# Refining a minibinder against a Sparus aurata V-set domain

A phenylalanine sits in a loop of the target, beside a stretch of strands rich in other aromatic side chains. The target is an immunoglobulin V-set domain-containing protein from Sparus aurata, possibly just one domain of it, and the binder is a helical protein of 63 residues. All structures and changes in binding described here come from computation, not experiment.

Target sequence: LTALIHELFLPLGVGCEELSPDKNEESSLEDSTVTLSYTYSKQADSNDHFFWYQQYPGKPPEFLLYISGLNVTRPAESLKSDTKFSTKLSEEKRGVILQISSAAVTDSVVYYCAVSDFNSHDTENQIR

Starting binder: PSREEAERLMRRVRRLIEEVDLPENLRETMRRQFAIAERMDIDGGMEKLQKILRIIEIFEQMQ

That phenylalanine is the target's F118, which meets the binder's second and third helices. The third helix also lies across the target's H49, F51, F63, Y66, V72 and R74. Each round makes one or more replacements in the best design so far and is compared with it.

## Round 1: M30R

The binder's M30, in helix 2, only grazes the target's H49 and F118. With arginine there, the design ranks lower and is not carried forward. The complex cannot be modelled with confidence, so the new contacts are unknown. A charge may be hard to accommodate so near a nonpolar contact.

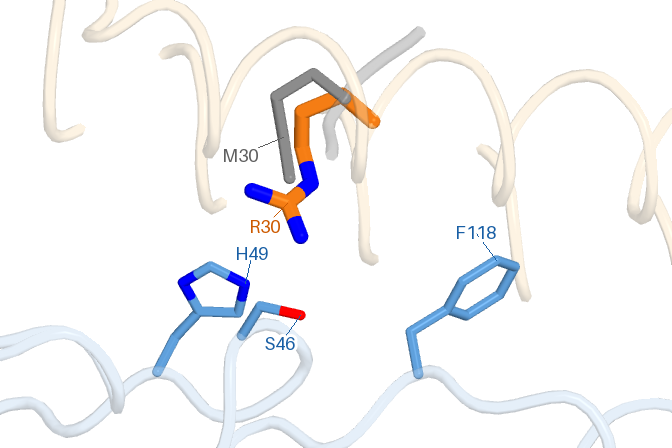
M30R near the target's S46, H49 and F118, with the old side chain gray, the new one orange and target residues blue, as in all close-ups. Throughout, dashed lines are the polar contacts of just the one model drawn; a bond that most other predictions lack is treated as absent in the text.

## Round 2: M30Y

The same methionine, at the edge of the target's H49 and F118, becomes tyrosine. Predicted affinity holds about level, so M30 stays.

The new ring packs against the target's F118, but the binder shifts. Its D21 gains a salt bridge and a backbone hydrogen bond to the target's R74, and its P23 reaches Y66. Meanwhile its N25, K51 and R54 lose contacts with L70, D117 and F51, respectively. Gains and losses seem to cancel.

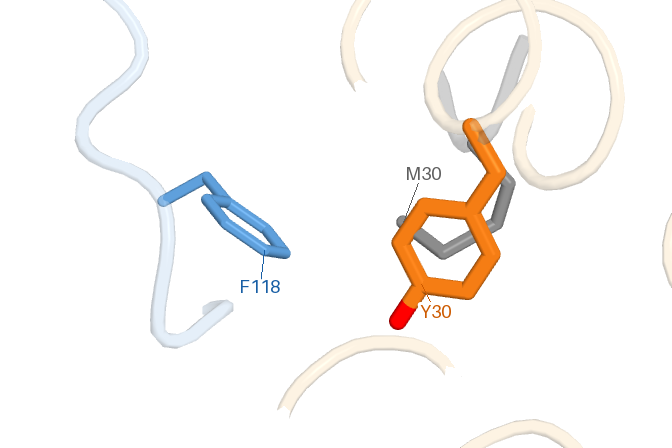
M30Y beside the target's F118, with the old binder laid onto the new pose.

## Round 3: R32K + F59L

The binder's R32, in helix 2, brushes the target's S46, while F59, in helix 3, rests on the target's Y66, V72 and R74. The variant ranks lower and is dropped, with no reliable placement on the target. Leucine lacks the broad face of a ring, a plausible cost, but the two replacements cannot be separated.

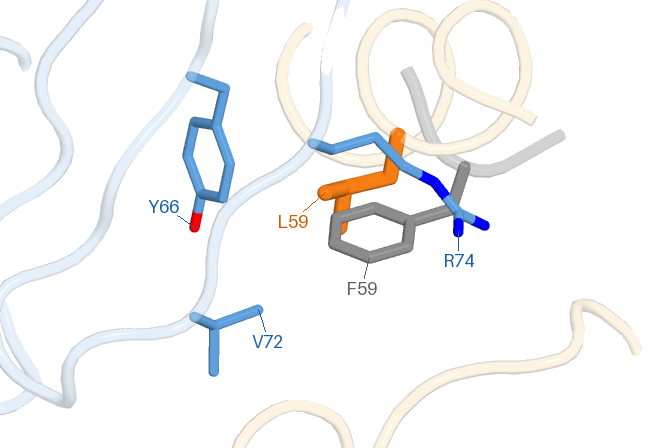
F59L near the target's Y66, V72 and R74, with the variant laid onto the earlier pose.

## Round 4: L26M + K48Y

In helix 2, the binder's L26 lightly touches the target's H49 and Y66. In helix 3, K48 packs against the target's F118 and D122 and forms a salt bridge with the latter. Predicted affinity falls, and neither replacement is kept. The binding mode is uncertain. Tyrosine cannot supply the charge for that salt bridge, though L26M may contribute too.

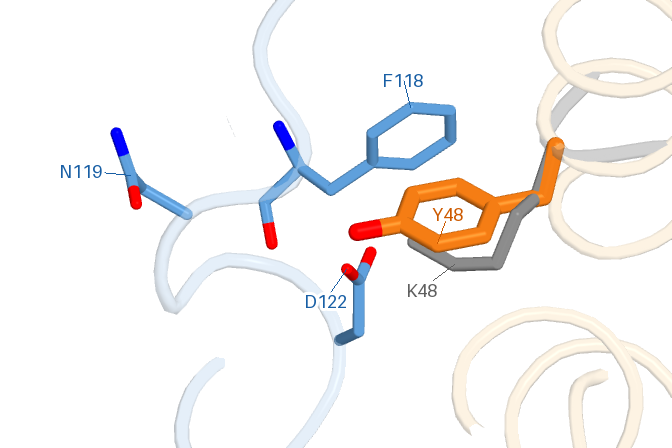
K48Y near the target's F118, N119 and D122, with the variant laid onto the earlier pose.

## Round 5: N25P + T29R + R54Y + I58M

In helix 2, the binder's N25 contacts the target's L70, and T29 grazes S46. In helix 3, R54 packs against the target's F51 and hydrogen-bonds to Y53, while I58 sits among F51, F63, Y66 and R74.

This combination ranks lower and is discarded. Without a trustworthy model of the complex, and with both helices altered, no single cause stands out.

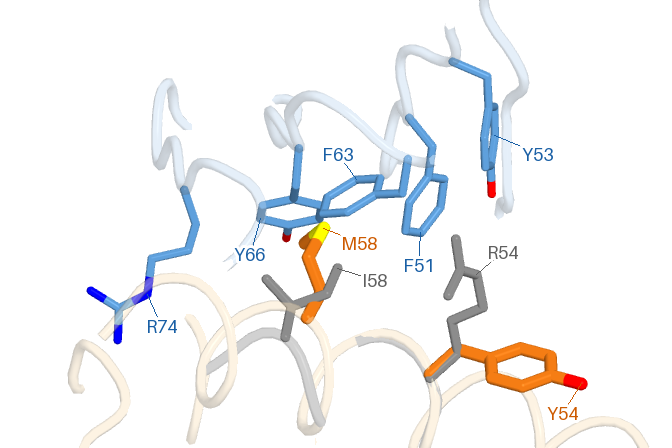
I58M and R54Y near the target's F51, Y53, F63, Y66 and R74, with the variant laid onto the earlier pose.

## Round 6: L26F

The binder's L26, which hardly reaches the target's H49 and Y66, becomes phenylalanine. The ranking is essentially unchanged, and leucine remains.

The ring packs against both residues, and the binder moves, again bringing its D21 to the target's R74 and its P23 to Y66. However, its K48 and I52 leave the target's F118, and its R54 leaves F51. As in round 2, added bulk appears to trade one set of contacts for another.

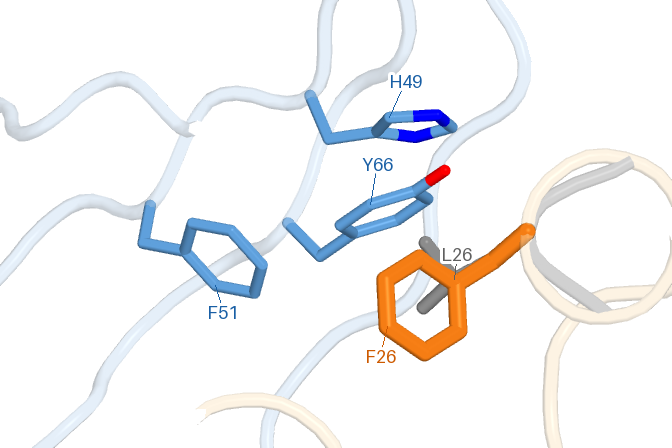
L26F near the target's H49, F51 and Y66, with the old binder laid onto the new pose.

## Round 7: M62Q

The binder's M62, in its C-terminal tail, lies against the target's R74, E77 and K80. With glutamine in its place, predicted affinity rises, making this the best design so far.

Q62 has no lasting target contact, and the binder's R54 loses its contacts with the target's F51 and Y53, so the contacts do not explain the gain. A polar side chain may simply suit these charged, exposed surroundings.

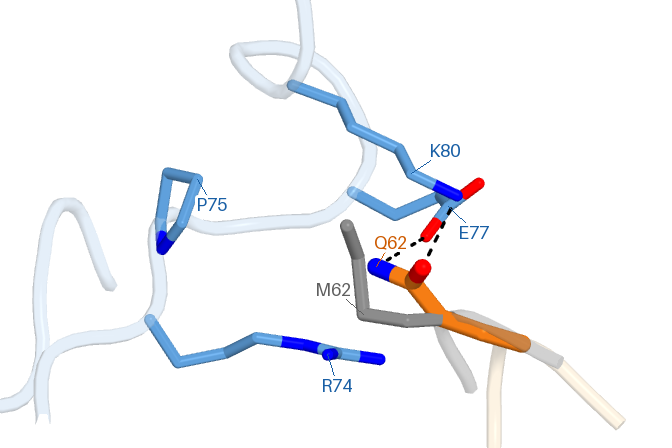
M62Q near the target's R74, P75, E77 and K80.

## Round 8: N25K

Lysine replaces the binder's N25, which packs against the target's L70. The two designs rank about equally, and N25 stays. Lysine keeps the same contact, suggesting that it does not depend on asparagine's amide.

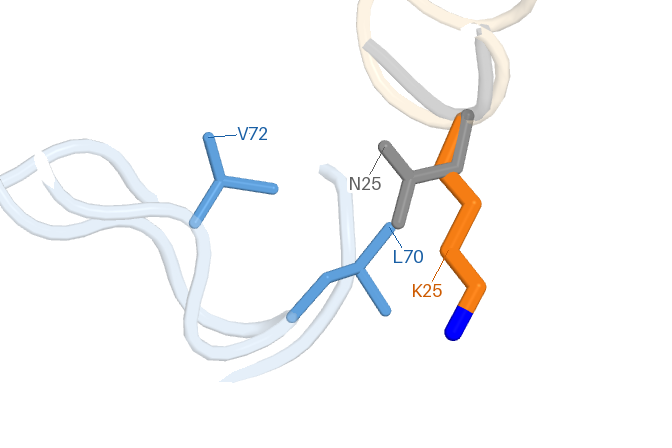
N25K near the target's L70 and V72.

## Round 9: R32L + F59M

In the best design so far, the binder's R32 hydrogen-bonds to the target's N47, and F59 covers Y66, V72 and R74. Predicted affinity falls with this pair, which is set aside.

L32 has no steady partner, and M59 packs against the target's F51, F63 and Y66 as the binder shifts. The binder's D21 gains contacts with R74 and its P23 moves from V72 to Y66, but its N25 leaves L70 and its Q33 loses a hydrogen bond to N47. Losing either the arginine or the ring could be responsible.

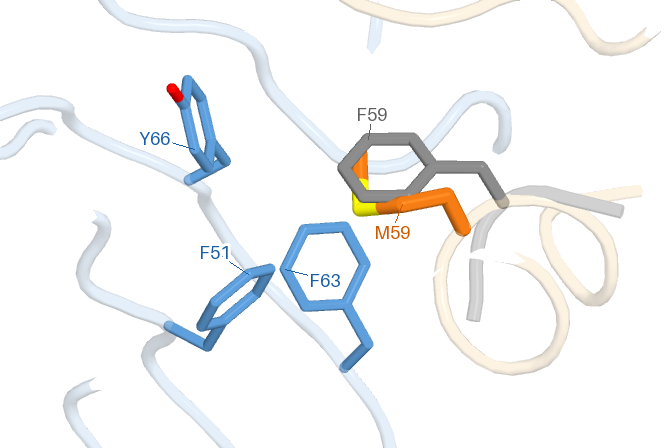
F59M near the target's F51, F63 and Y66, with the old binder laid onto the new pose.

## Round 10: T29V + I58V

The binder's T29 skims the target's S46, N47 and L70, while I58 packs against F51, F63, Y66 and R74. The double replacement ranks higher and is carried forward.

V29, with a methyl in place of a hydroxyl, packs against the target's S46. V58 keeps all of isoleucine's partners, and the binder's R54 regains the target's F51. A smaller side chain may let helix 3 settle better, but neither valine is tested alone.

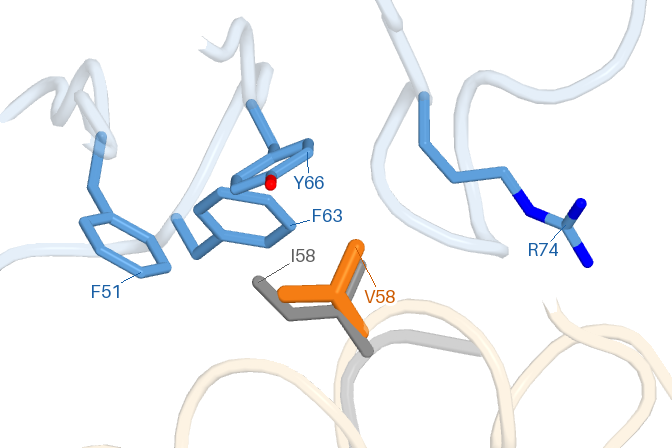
I58V among the target's F51, F63, Y66 and R74.

## Round 11: F59H

Histidine replaces the binder's F59, which packs against the target's Y66, V72 and R74 and now also makes a backbone hydrogen bond to R74. Predicted affinity falls sharply, so phenylalanine stays.

H59 retains packing with the target's Y66 and R74 but loses V72 and the hydrogen bond. The binder's Q33 also loses its bond to N47. This lone replacement suggests that the patch prefers a large nonpolar ring to a smaller polar one.

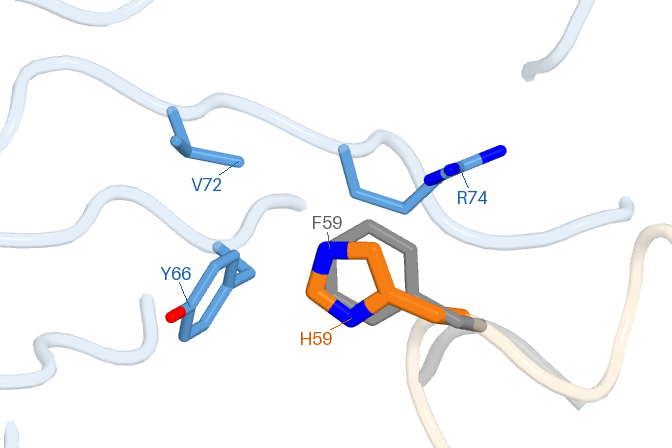
F59H beside the target's Y66, V72 and R74.

## Round 12: I52W

The binder's I52, in helix 3, rests against the target's F118. The tryptophan variant ranks far lower and is abandoned. No dependable bound arrangement emerges, probably because the large indole crowds the space around F118 or disturbs the binder's own packing.

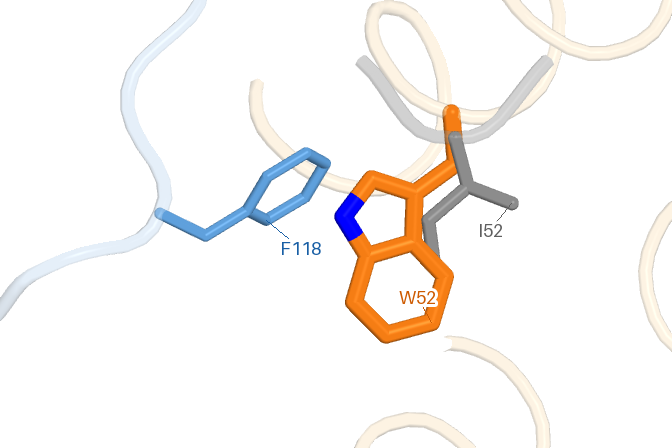
I52W beside the target's F118, with the variant laid onto the earlier pose.

## Round 13: R39G

The binder's R39, in helix 2, has no persistent contact with the target. Glycine leaves predicted affinity about where it was and is not adopted. It makes no steady contact either, although the binder's V58 gains a backbone hydrogen bond to the target's R74. This side chain seems to matter little to the interface.

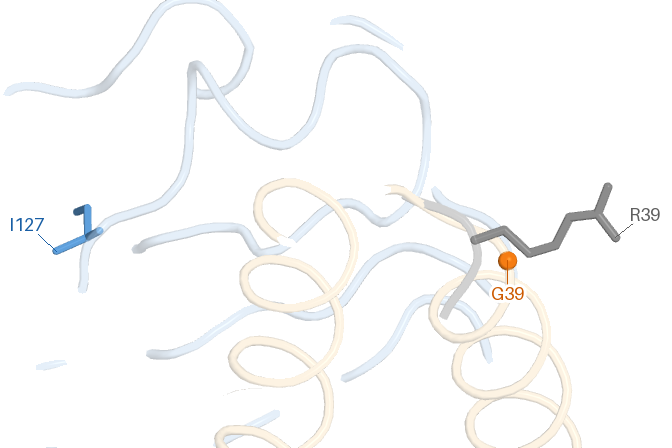
R39G near the target's I127.

## Round 14: N25W + D41I + K51F + Q61N

The binder's N25 touches the target's L70. Of two loop residues, D41 has no regular partner and Q61 grazes the target's E77. In helix 3, K51 packs against the target's F118 and hydrogen-bonds to the backbone of D117.

The design ranks much lower, and all four replacements are dropped. Its position on the target is unresolved. Phenylalanine cannot make lysine's side-chain hydrogen bond, but that is only one possible cause.

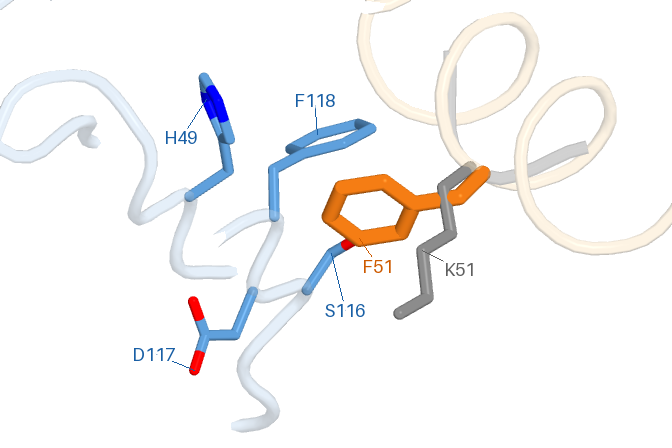
K51F near the target's H49, S116, D117 and F118, with the variant laid onto the earlier pose.

## Round 15: I55V

The binder's I55, in helix 3, sits against the target's H49, Y66 and F118. Shortening it to valine raises predicted affinity, and the replacement is kept.

V55 holds the same partners, while the binder's K48 gains a hydrogen bond to the backbone of the target's F118. Removing one carbon may let the helix fit more comfortably against these rings.

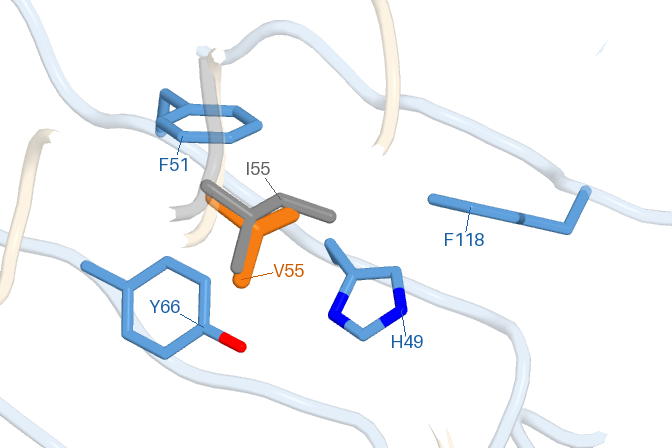
I55V among the target's H49, F51, Y66 and F118.

## Round 16: A6L + N25K + A35P + E47R

The binder's A6, A35 and E47, in helices 1, 2 and 3 respectively, make no steady target contacts, while N25 packs against the target's L70. Together the replacements rank higher, giving a new best design so far.

L6 and P35 stay out of contact, K25 only brushes the target's L70, and R47 grazes H121. Elsewhere, the binder's V29 gains packing with the target's F118, and its Q33 hydrogen-bonds to N119. The benefit may be indirect. N25K made little difference alone in round 8, and no single replacement can be credited.

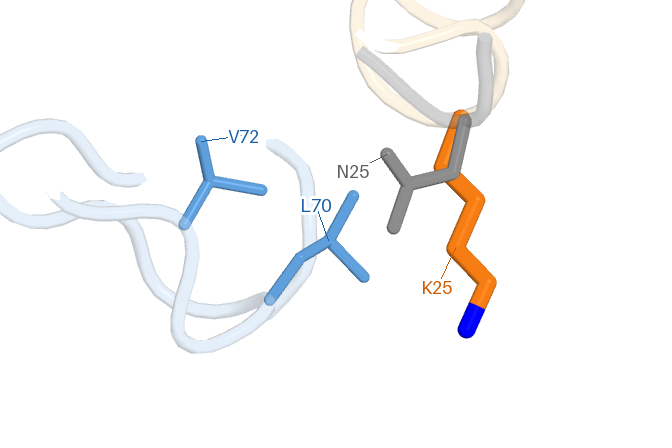
N25K near the target's L70 and V72.

## Round 17: M40G + F59P

The binder's M40, in the loop after helix 2, packs against the target's I127, and F59 against Y66, V72 and R74. Predicted affinity drops steeply, and the pair is rejected. The model cannot place this binder confidently. Both replacements remove nonpolar surface, and proline may also distort helix 3.

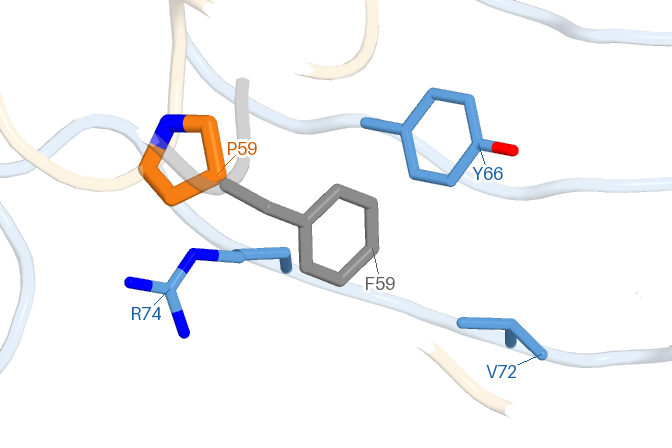
F59P near the target's Y66, V72 and R74, with the variant laid onto the earlier pose.

## Round 18: K51T

The binder's K51 packs against the target's F118 and hydrogen-bonds to S120 and the backbone of D117. Threonine ranks lower, so lysine stays. T51 keeps the packing but loses both hydrogen bonds, probably because it is too short to reach those partners.

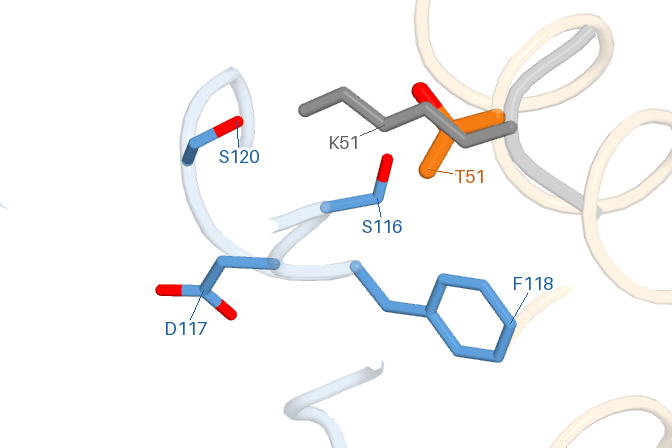
K51T near the target's S116, D117, F118 and S120.

## What the predictions favor

The overall best is the design from round 16, carrying A6L + N25K + T29V + A35P + E47R + I55V + I58V + M62Q. It ranks far higher than the start, and its interface is predicted with confidence.

Final binder: PSREELERLMRRVRRLIEEVDLPEKLREVMRRQFPIAERMDIDGGMRKLQKILRVIEVFEQQQ

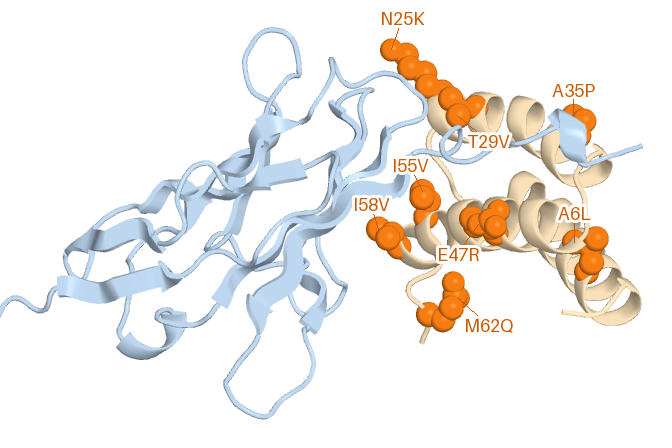
The final complex, with the target pale blue, the binder pale orange and side chains that differ from the start as orange spheres.

The predictions favor surrounding the target's F118 with compact nonpolar side chains, as the binder's V29, I52 and V55 do, and reaching the nearby polar groups with longer ones. The binder's K51 hydrogen-bonds to the target's S120 and D117 backbone, its K48 pairs with D122, and its Q33 bonds to N47 and N119. Of these polar positions, only 51 is tested alone.

On the target's aromatic strands, the favored arrangement is valine at binder position 55, valine at 58 (tested only alongside T29V) and phenylalanine at 59, over the target's Y66, V72 and R74. The binder's R54 adds contacts with the target's F51 and Y53, while P23 and M40 rest on V72 and I127. At binder position 62, glutamine is preferred to methionine.

The predictions argue against arginine at binder position 30, tryptophan at 52, shortening K51 to threonine and giving up F59. Larger rings at 26 and 30 rearrange the contacts without a predicted gain. This target appears to reward a close fit more than added bulk.